# Tuning a nanobody against a phage tail assembly chaperone-like protein

The target is a phage tail assembly chaperone-like domain-containing protein from Pseudomonas, and the sequence used here may be just one domain of it. The binding site lies near its C-terminus and combines helices with adjoining loops.

Target sequence: MKKYIVFDESGALEARLLEGIHTIPVGAVPVTDELWNRTIQELDGVWKIDDNGLVIKDIPLVVIDQAALERAWRDRRIEDIKWLRERHRDEQDLQMTTTLTSSKFLELLAYMQALRDWPQSTEFPDQTERPVAPAWLTDDS

Starting nanobody (113 residues): DVQLQASGGGSVQAGGSLRLSCVASQNISIFGKVGWYRQVPGSQRERVALIRDGEPYYAGSVEGRFTISRDNAKNSIYLQMNNLKPEDSAVYYCRAQNVFTYWGQGTQVTVSS

In silico complex, binder last:
């Protein structure tokens, strides 16, 4: 059973036709079983016919959104460390000796503020220019 | 407070070399990020080189020609500039950063062809 593809006026795949089942219009392109199956199974692009009559898959360019990835990193970093601020505030409210010294707490607050401001920096989204964490604080803490 | 003093600028012919130095008023081991920046009048300050977490990074225009280093024992940050070009002429500033950022005074580099 012969297989055909119809392309629209922009050259994009419009229909798949089978001889003996469908009426095959003039201009329908005969295709192999392999190509037919590829147009069904491969969904990562737009199937087109080029100016030379060749059936091709037009895969869109992959654009890496570095700003979105960097905002996600910043959000996760804040989420991972905010418990330190919350604990310090609880310890103060309970009039306990705080786990962080006042100077370490100031460094934490300054770092958290630098993280909040990171997307407005002229250096954003360059990872080498990320805010510098306090030395006593690790990325995995 | 931390003070940075940059020096070593001067005038050289194209193809020449200069070594910039930046001395900190306190132990630079506390800085996770140190670097050199440059500015031509009327333009934005641009990054030339930095060391972050022990790894050096360079602007594409200077890679292979410039080498950044730090000497914690001397509280100093260095920029070795080789094969200098007229477009490298600028005021060069050192920067050191922990949670806070500190800038040095500039040192002028002039490269004539």
């Amino acid at each position: 059973m012969k297989k055909y593809i119809v392309f629209d006026e922009s050259g994009a795949l419009e229909a798949r036709l089978l001889e003996g089942i469908h009426t095959i219009p003039v201009g329908a392109v005969p295709v192999t079983d392999e190509l037919w199956n590829r147009t069904i199974q491969e969904l990562d692009g737009v199937w087109k016919i080029d100016d030379n009559g060749l059936v091709i898959k037009d895969i869109p360019l992959v654009v890496i959104d570095q700003a979105a990835l960097e905002r996600a990193w910043r959000d996760r970093r804040i989420e991972d460390i905010k418990w330190l601020r919350e604990r310090h505030r609880d310890e103060q409210d309970l009039q306990m000796t705080t786990t962080l010294t006042s100077s370490k707490f100031l460094e934490l607050l300054a770092y958290m503020q630098a993280l909040r401001d990171w997307p407005q920096s002229t250096e954003f989204p360059d990872q080498t220019e990320r805010p510098v964490a306090p030395a006593w604080l690790t990325d995995d803490s | 407070d931390v003070q940075l003093q940059a020096s070593g600028g001067g005038s050289v012919q194209a193809g020449g070399s200069l070594r910039l130095s930046c001395v900190a008023s306190q132990n630079i081991s506390i800085f996770g990020k140190v670097g050199w920046y440059r500015q031509v009048p009327g333009s934005q300050r641009e990054r030339v080189a930095l060391i972050r977490d022990g790894e050096p990074y360079y602007a594409g225009s200077v890679e292979g020609r410039f080498t950044i280093s730090r000497d914690n024992a001397k509280n100093s940050i260095y920029l070795q500039m080789n094969n200098l070009k007229p477009e490298d002429s600028a005021v060069y500033y050192c920067r050191a950063q922990n949670v806070f950022t500190y800038w040095g005074q500039g040192t002028q580099v002039t490269v004539s062809s």

All structures and effects described here are computed predictions, and none has been checked by experiment. Numbering runs sequentially along each chain, without an antibody numbering scheme.

In the starting model, the target's E129 forms salt bridges with the binder's K33, R47 and R95, and a hydrogen bond with Y37. R47 also reaches the target's D126 and T128, while the binder's R52 and Y57 lie against T128. Nearby, V99 and F100 of CDR3 meet a helical patch around the target's A110.

Each trial is compared with the parent, the best design up to that point.

## CDR2 and CDR1 along the T128–V132 stretch

Trial 1 makes the CDR2 mutation R52→D, and predicted binding is reduced. The parent's arginine hydrogen-bonds to the target backbone at T128, R130 and P131 and rests against T128 and R130. With aspartate, the complex cannot be modelled reliably. A short, negative side chain cannot donate hydrogen bonds to backbone carbonyls, which probably explains the loss.

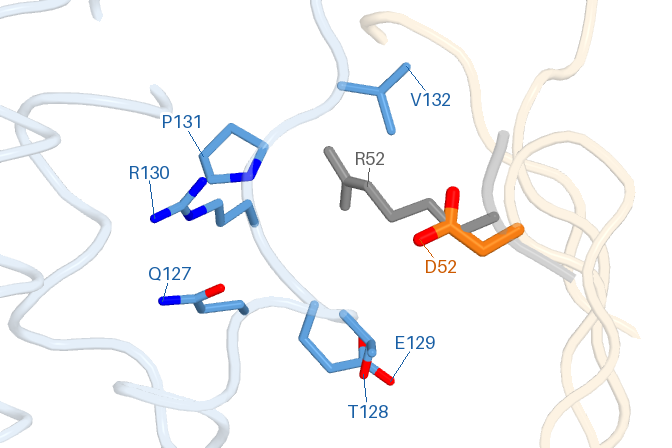
R52→D beside the target's Q127 to V132, with the old side chain in gray, the new one in orange and target residues in blue. Dashes in these pictures mark polar contacts in a single prediction; a bond that most other predictions lack is treated as absent in the text.

Trial 2 combines K33→L + P56→L and leaves predicted binding essentially unchanged. In CDR1, leucine gives up the lysine's salt bridge and backbone hydrogen bond to the target's E129 but still touches V132. Position 56, in CDR2, makes no lasting contact with either side chain. Nonpolar contact may be enough at 33, or the two mutations may offset each other. The starting design remains the parent.

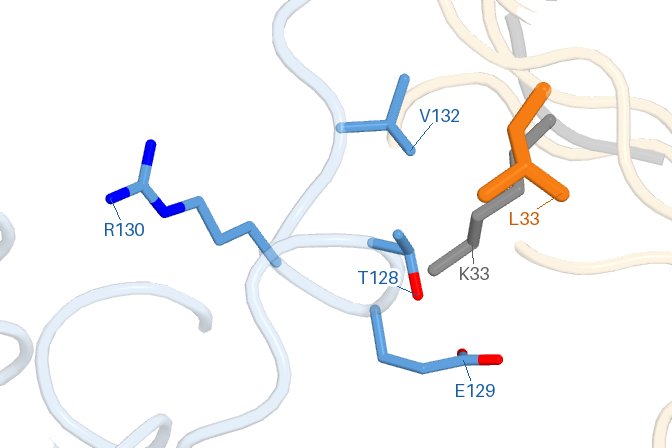
K33→L with the target's T128, E129, R130 and V132.

## CDR3 and the helical patch

In trial 3, Q97→A scores above the parent and is carried forward. Glutamine and alanine both only graze the target's V132, but the binder's L50 gains a contact with T128. The smaller side chain may let the nanobody settle differently, an indirect effect.

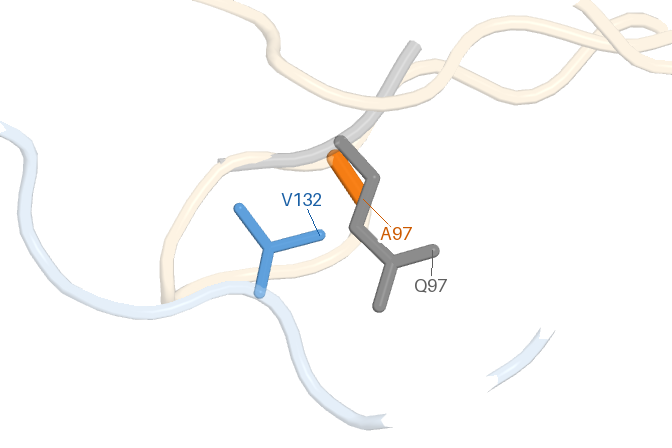
Q97→A near the target's V132.

Trial 4 tests F100→Y, which scores level with the parent and is not kept. Both rings lie against the target's A110, and the added hydroxyl finds no partner on the target.

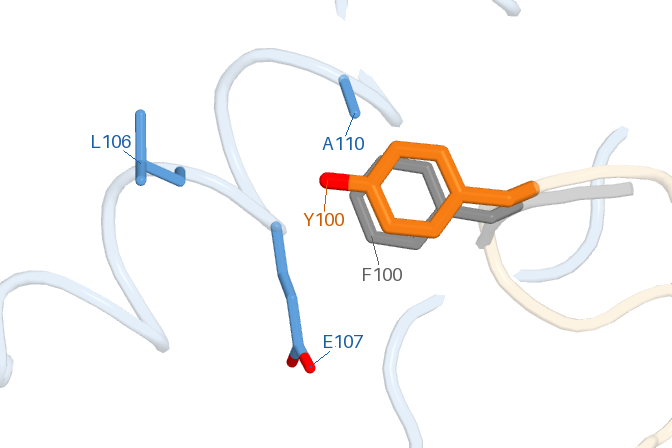
F100→Y with the target's L106, E107 and A110.

Trial 5, V99→L, is predicted to destabilize the complex strongly. Valine nestles among the target's E107, A110, Y111 and P134. Leucine keeps three of these neighbours but loses A110, as does the binder's adjacent F100. Although leucine is also hydrophobic, its extra length seems to push CDR3 away from the helix.

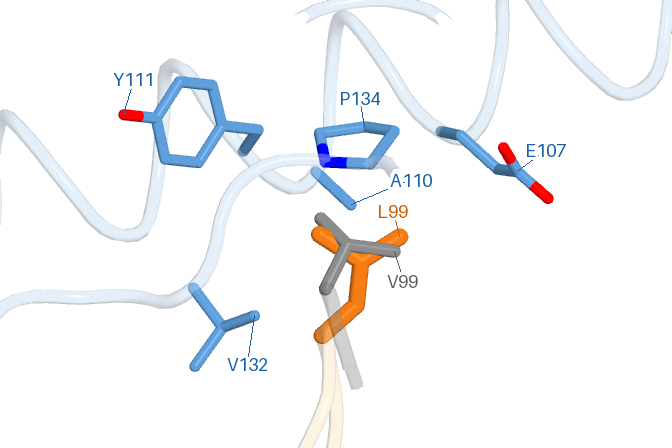
V99→L among the target's E107, A110, Y111, V132 and P134.

## The CDR2 flank and neighbouring contacts

Trial 6 introduces P56→I in CDR2. Predicted binding is improved, and this design becomes the parent. Neither residue stays in touch with the target, and the binder's R52 actually stops resting against the target's R130. The contacts do not explain the gain, though replacing a proline could alter the loop's shape.

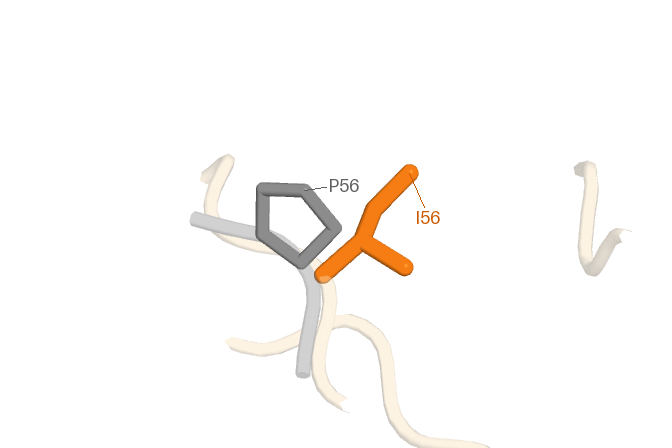
P56→I, with no target residue close enough to be drawn.

With E55→I in trial 7, predicted binding is about the same, so the parent stands. This CDR2 position makes no consistent contact before or after. Elsewhere, a hydrogen bond that the parent's K33 makes to the target's R130 backbone disappears, at no apparent cost.

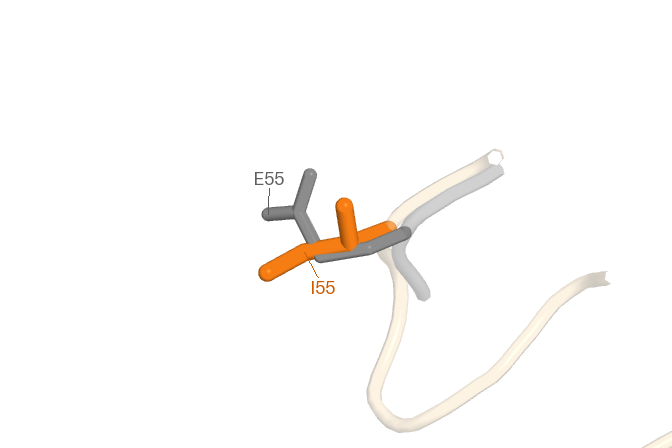
E55→I, with no target residue near enough to show.

Trial 8 tries Y57→K and scores far below the parent. Lysine still touches the target's T128, as tyrosine does, and the binder's R52 regains its contact with R130, so the contacts alone do not account for the drop. A broad, rigid ring may cover T128 better than a flexible, charged chain.

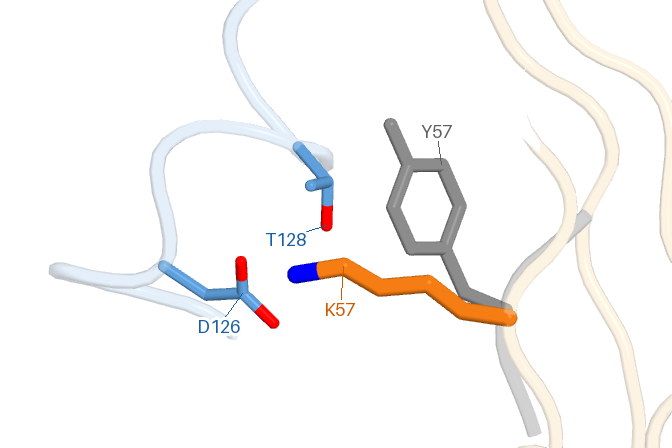
Y57→K with the target's D126 and T128.

Trial 9 returns to CDR3 with V99→R, and predicted binding is sharply reduced. In this parent, valine sits against the target's E107 and P134, whereas the arginine variant has no dependable docked arrangement. Pairing with E107 might look attractive, but this result and the leucine one both suggest too little room for a longer side chain.

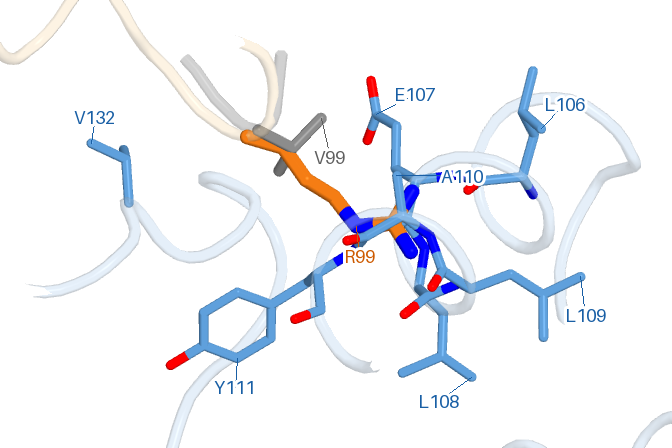
V99→R laid onto the parent's pose, with the target's L106 to Y111 and V132.

In trial 10, R52→K is predicted to destabilize the complex severely. The arginine bonds to the target backbone at T128, R130 and P131, while lysine leaves the nanobody's placement uncertain. Positive charge alone therefore seems insufficient. Arginine's flat guanidinium group can donate hydrogen bonds across a span that a single amino group cannot cover.

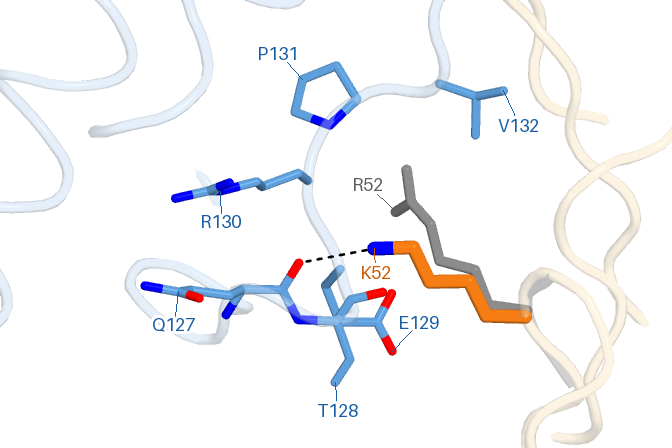
R52→K beside the target's Q127 to V132.

## The loops around V132

Trial 11 pairs G32→P + E55→I, and the pair is predicted to stabilize the complex. Both mutations pass into the new parent. In CDR1, glycine only brushes the target's V132, whereas proline sits against it. The binder's K33 gains a close contact with E129 and loses its bond to the R130 backbone, while I55 remains clear of the target. Since E55→I alone is neutral on the same parent, proline is the likely source of the gain, although it is not tested separately. Its ring offers V132 a nonpolar surface and may stiffen the loop.

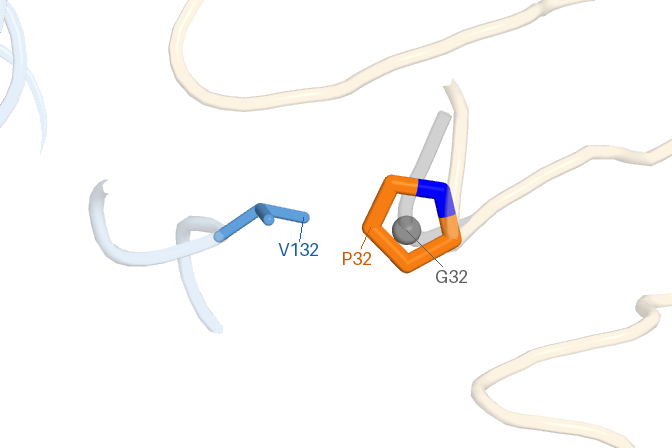
G32→P next to the target's V132.

Trial 12 makes N98→D + F100→I in CDR3 and scores well below the parent, by a wide margin. Position 98 only skims the target's V132 with either side chain. Phenylalanine at 100 lies against the target's L106 and A110, and isoleucine holds neither contact. Losing the ring is a plausible cause, but the new negative charge at 98 could also contribute.

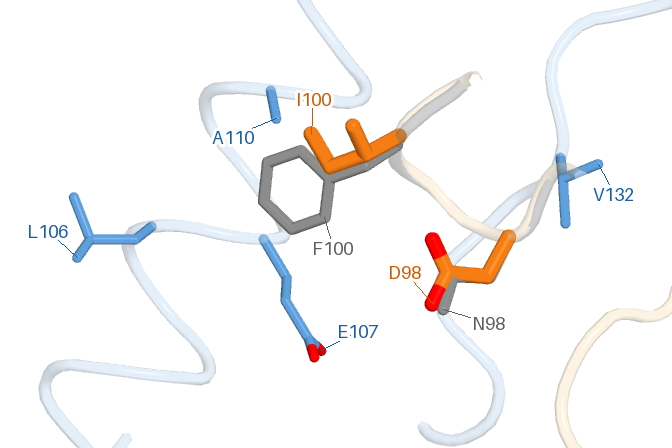
N98→D + F100→I with the target's L106, E107, A110 and V132.

## The polar network around T128 and E129

For trial 13, R52→E + D53→H in CDR2, predicted binding is greatly reduced. The parent's R52 bonds to the target backbone at T128 and R130, while D53 has no persistent partner on the target. The variant yields no trustworthy model of the complex. Glutamate, like aspartate, cannot donate those bonds, though the histidine's share of the loss cannot be separated out.

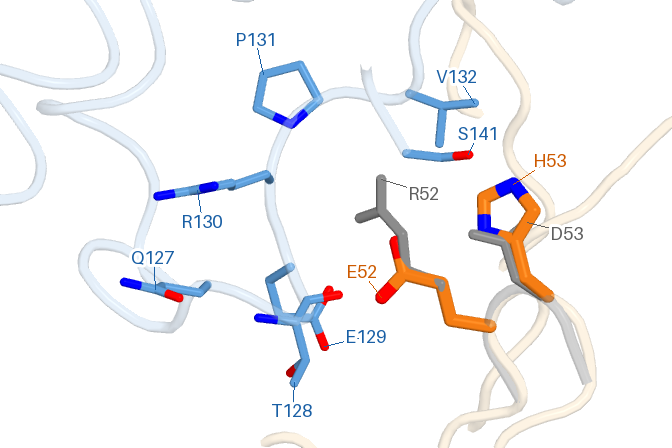
R52→E + D53→H laid onto the parent's pose, with the target's Q127 to V132 and S141.

Trial 14 joins Y57→R + R95→L and is predicted to destabilize the complex markedly. The new R57 keeps the contact with the target's T128, adds a hydrogen bond to it and forms a salt bridge with D126. However, L95 in CDR3 loses the salt bridge to the target's E129. The binder's Y37 also loses its hydrogen bond to E129, and K33 loses both its backbone bond and its close contact with that residue. The weakened network may outweigh the new bonds, but lysine at 57 also fares badly, so either mutation could be responsible.

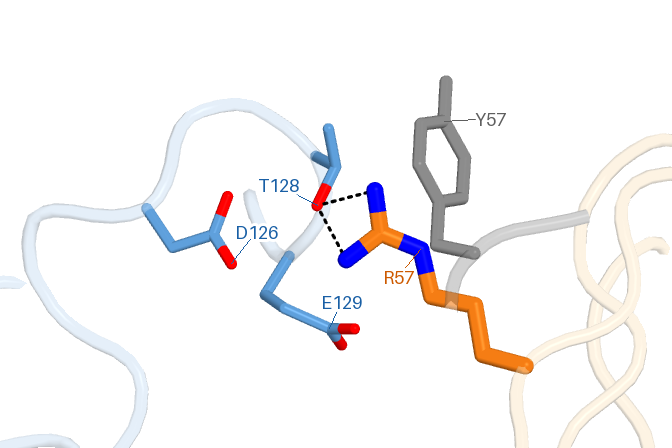
Y57→R with the target's D126, T128 and E129.

Trial 15, K33→G, scores far below the parent. Lysine forms a salt bridge and a backbone hydrogen bond with the target's E129 and lies along E129 and V132. Glycine keeps none of this. Because leucine is tolerated here in an earlier double mutant, filling the space beside V132 may matter more than the charge.

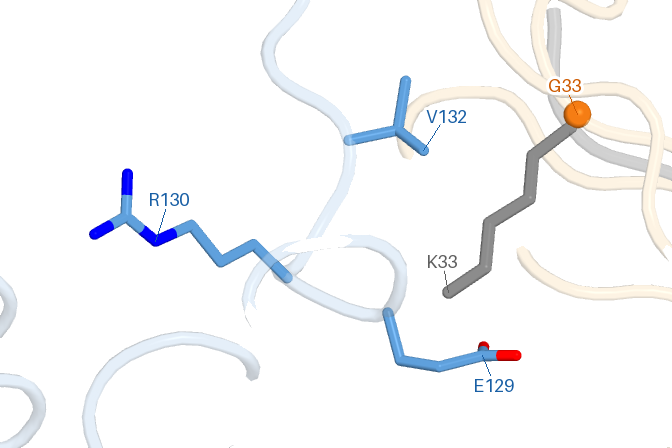
K33→G with the target's E129, R130 and V132.

With R52→N in trial 16, predicted binding is again much reduced. Asparagine retains the hydrogen bond to the target's T128 backbone but loses the one to R130. The binder's K33 picks up a bond to the R130 backbone while losing its close contact with E129. Asparagine is a donor, but it appears too short to bridge both backbone sites.

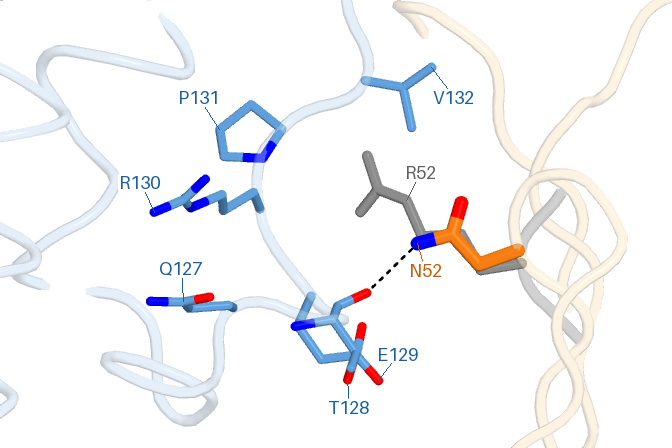
R52→N beside the target's Q127 to V132.

## The assembled interface

The best design comes from trial 11 and carries G32→P + E55→I + P56→I + Q97→A. It scores far above the starting nanobody, and its interface is predicted with moderate confidence.

Final sequence: DVQLQASGGGSVQAGGSLRLSCVASQNISIFPKVGWYRQVPGSQRERVALIRDGIIYYAGSVEGRFTISRDNAKNSIYLQMNNLKPEDSAVYYCRAANVFTYWGQGTQVTVSS

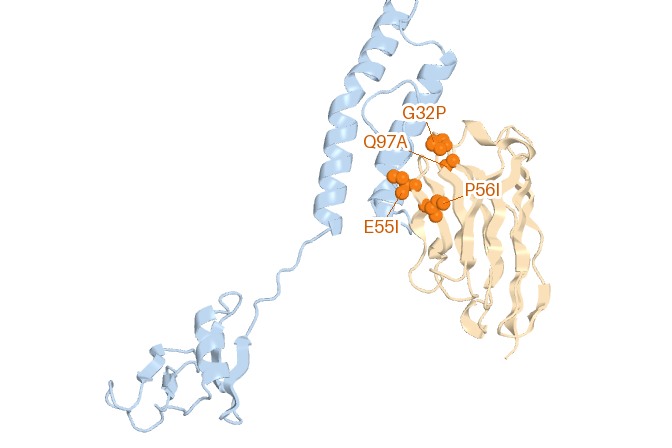
The final complex, with the target in pale blue, the binder in pale orange and the side chains that differ from the start as orange spheres.

## What this target wants from a binder

The predictions favor keeping the polar network around the target's E129, formed by the binder's K33, Y37, R47 and R95, although Y37 and R47 are never varied. Position 33 appears to need enough bulk to reach the target's V132. Position 52 calls for arginine, which spans the target backbone at T128 and R130; every replacement tried scores lower.

Around this centre, the models favor closely fitting nonpolar surfaces: the binder's P32 against V132, Y57 against T128, compact V99 at the helical patch, and an aromatic ring at 100 against A110. Longer side chains at 99, lysine at 57 and glycine at 33 are best avoided, and a new salt bridge does not guarantee better predicted binding.

The predicted gains all come from positions that start with little or no target contact. For this site, the predictions favor preserving the main contacts and adjusting their surroundings, as with alanine at 97 and isoleucine at 56.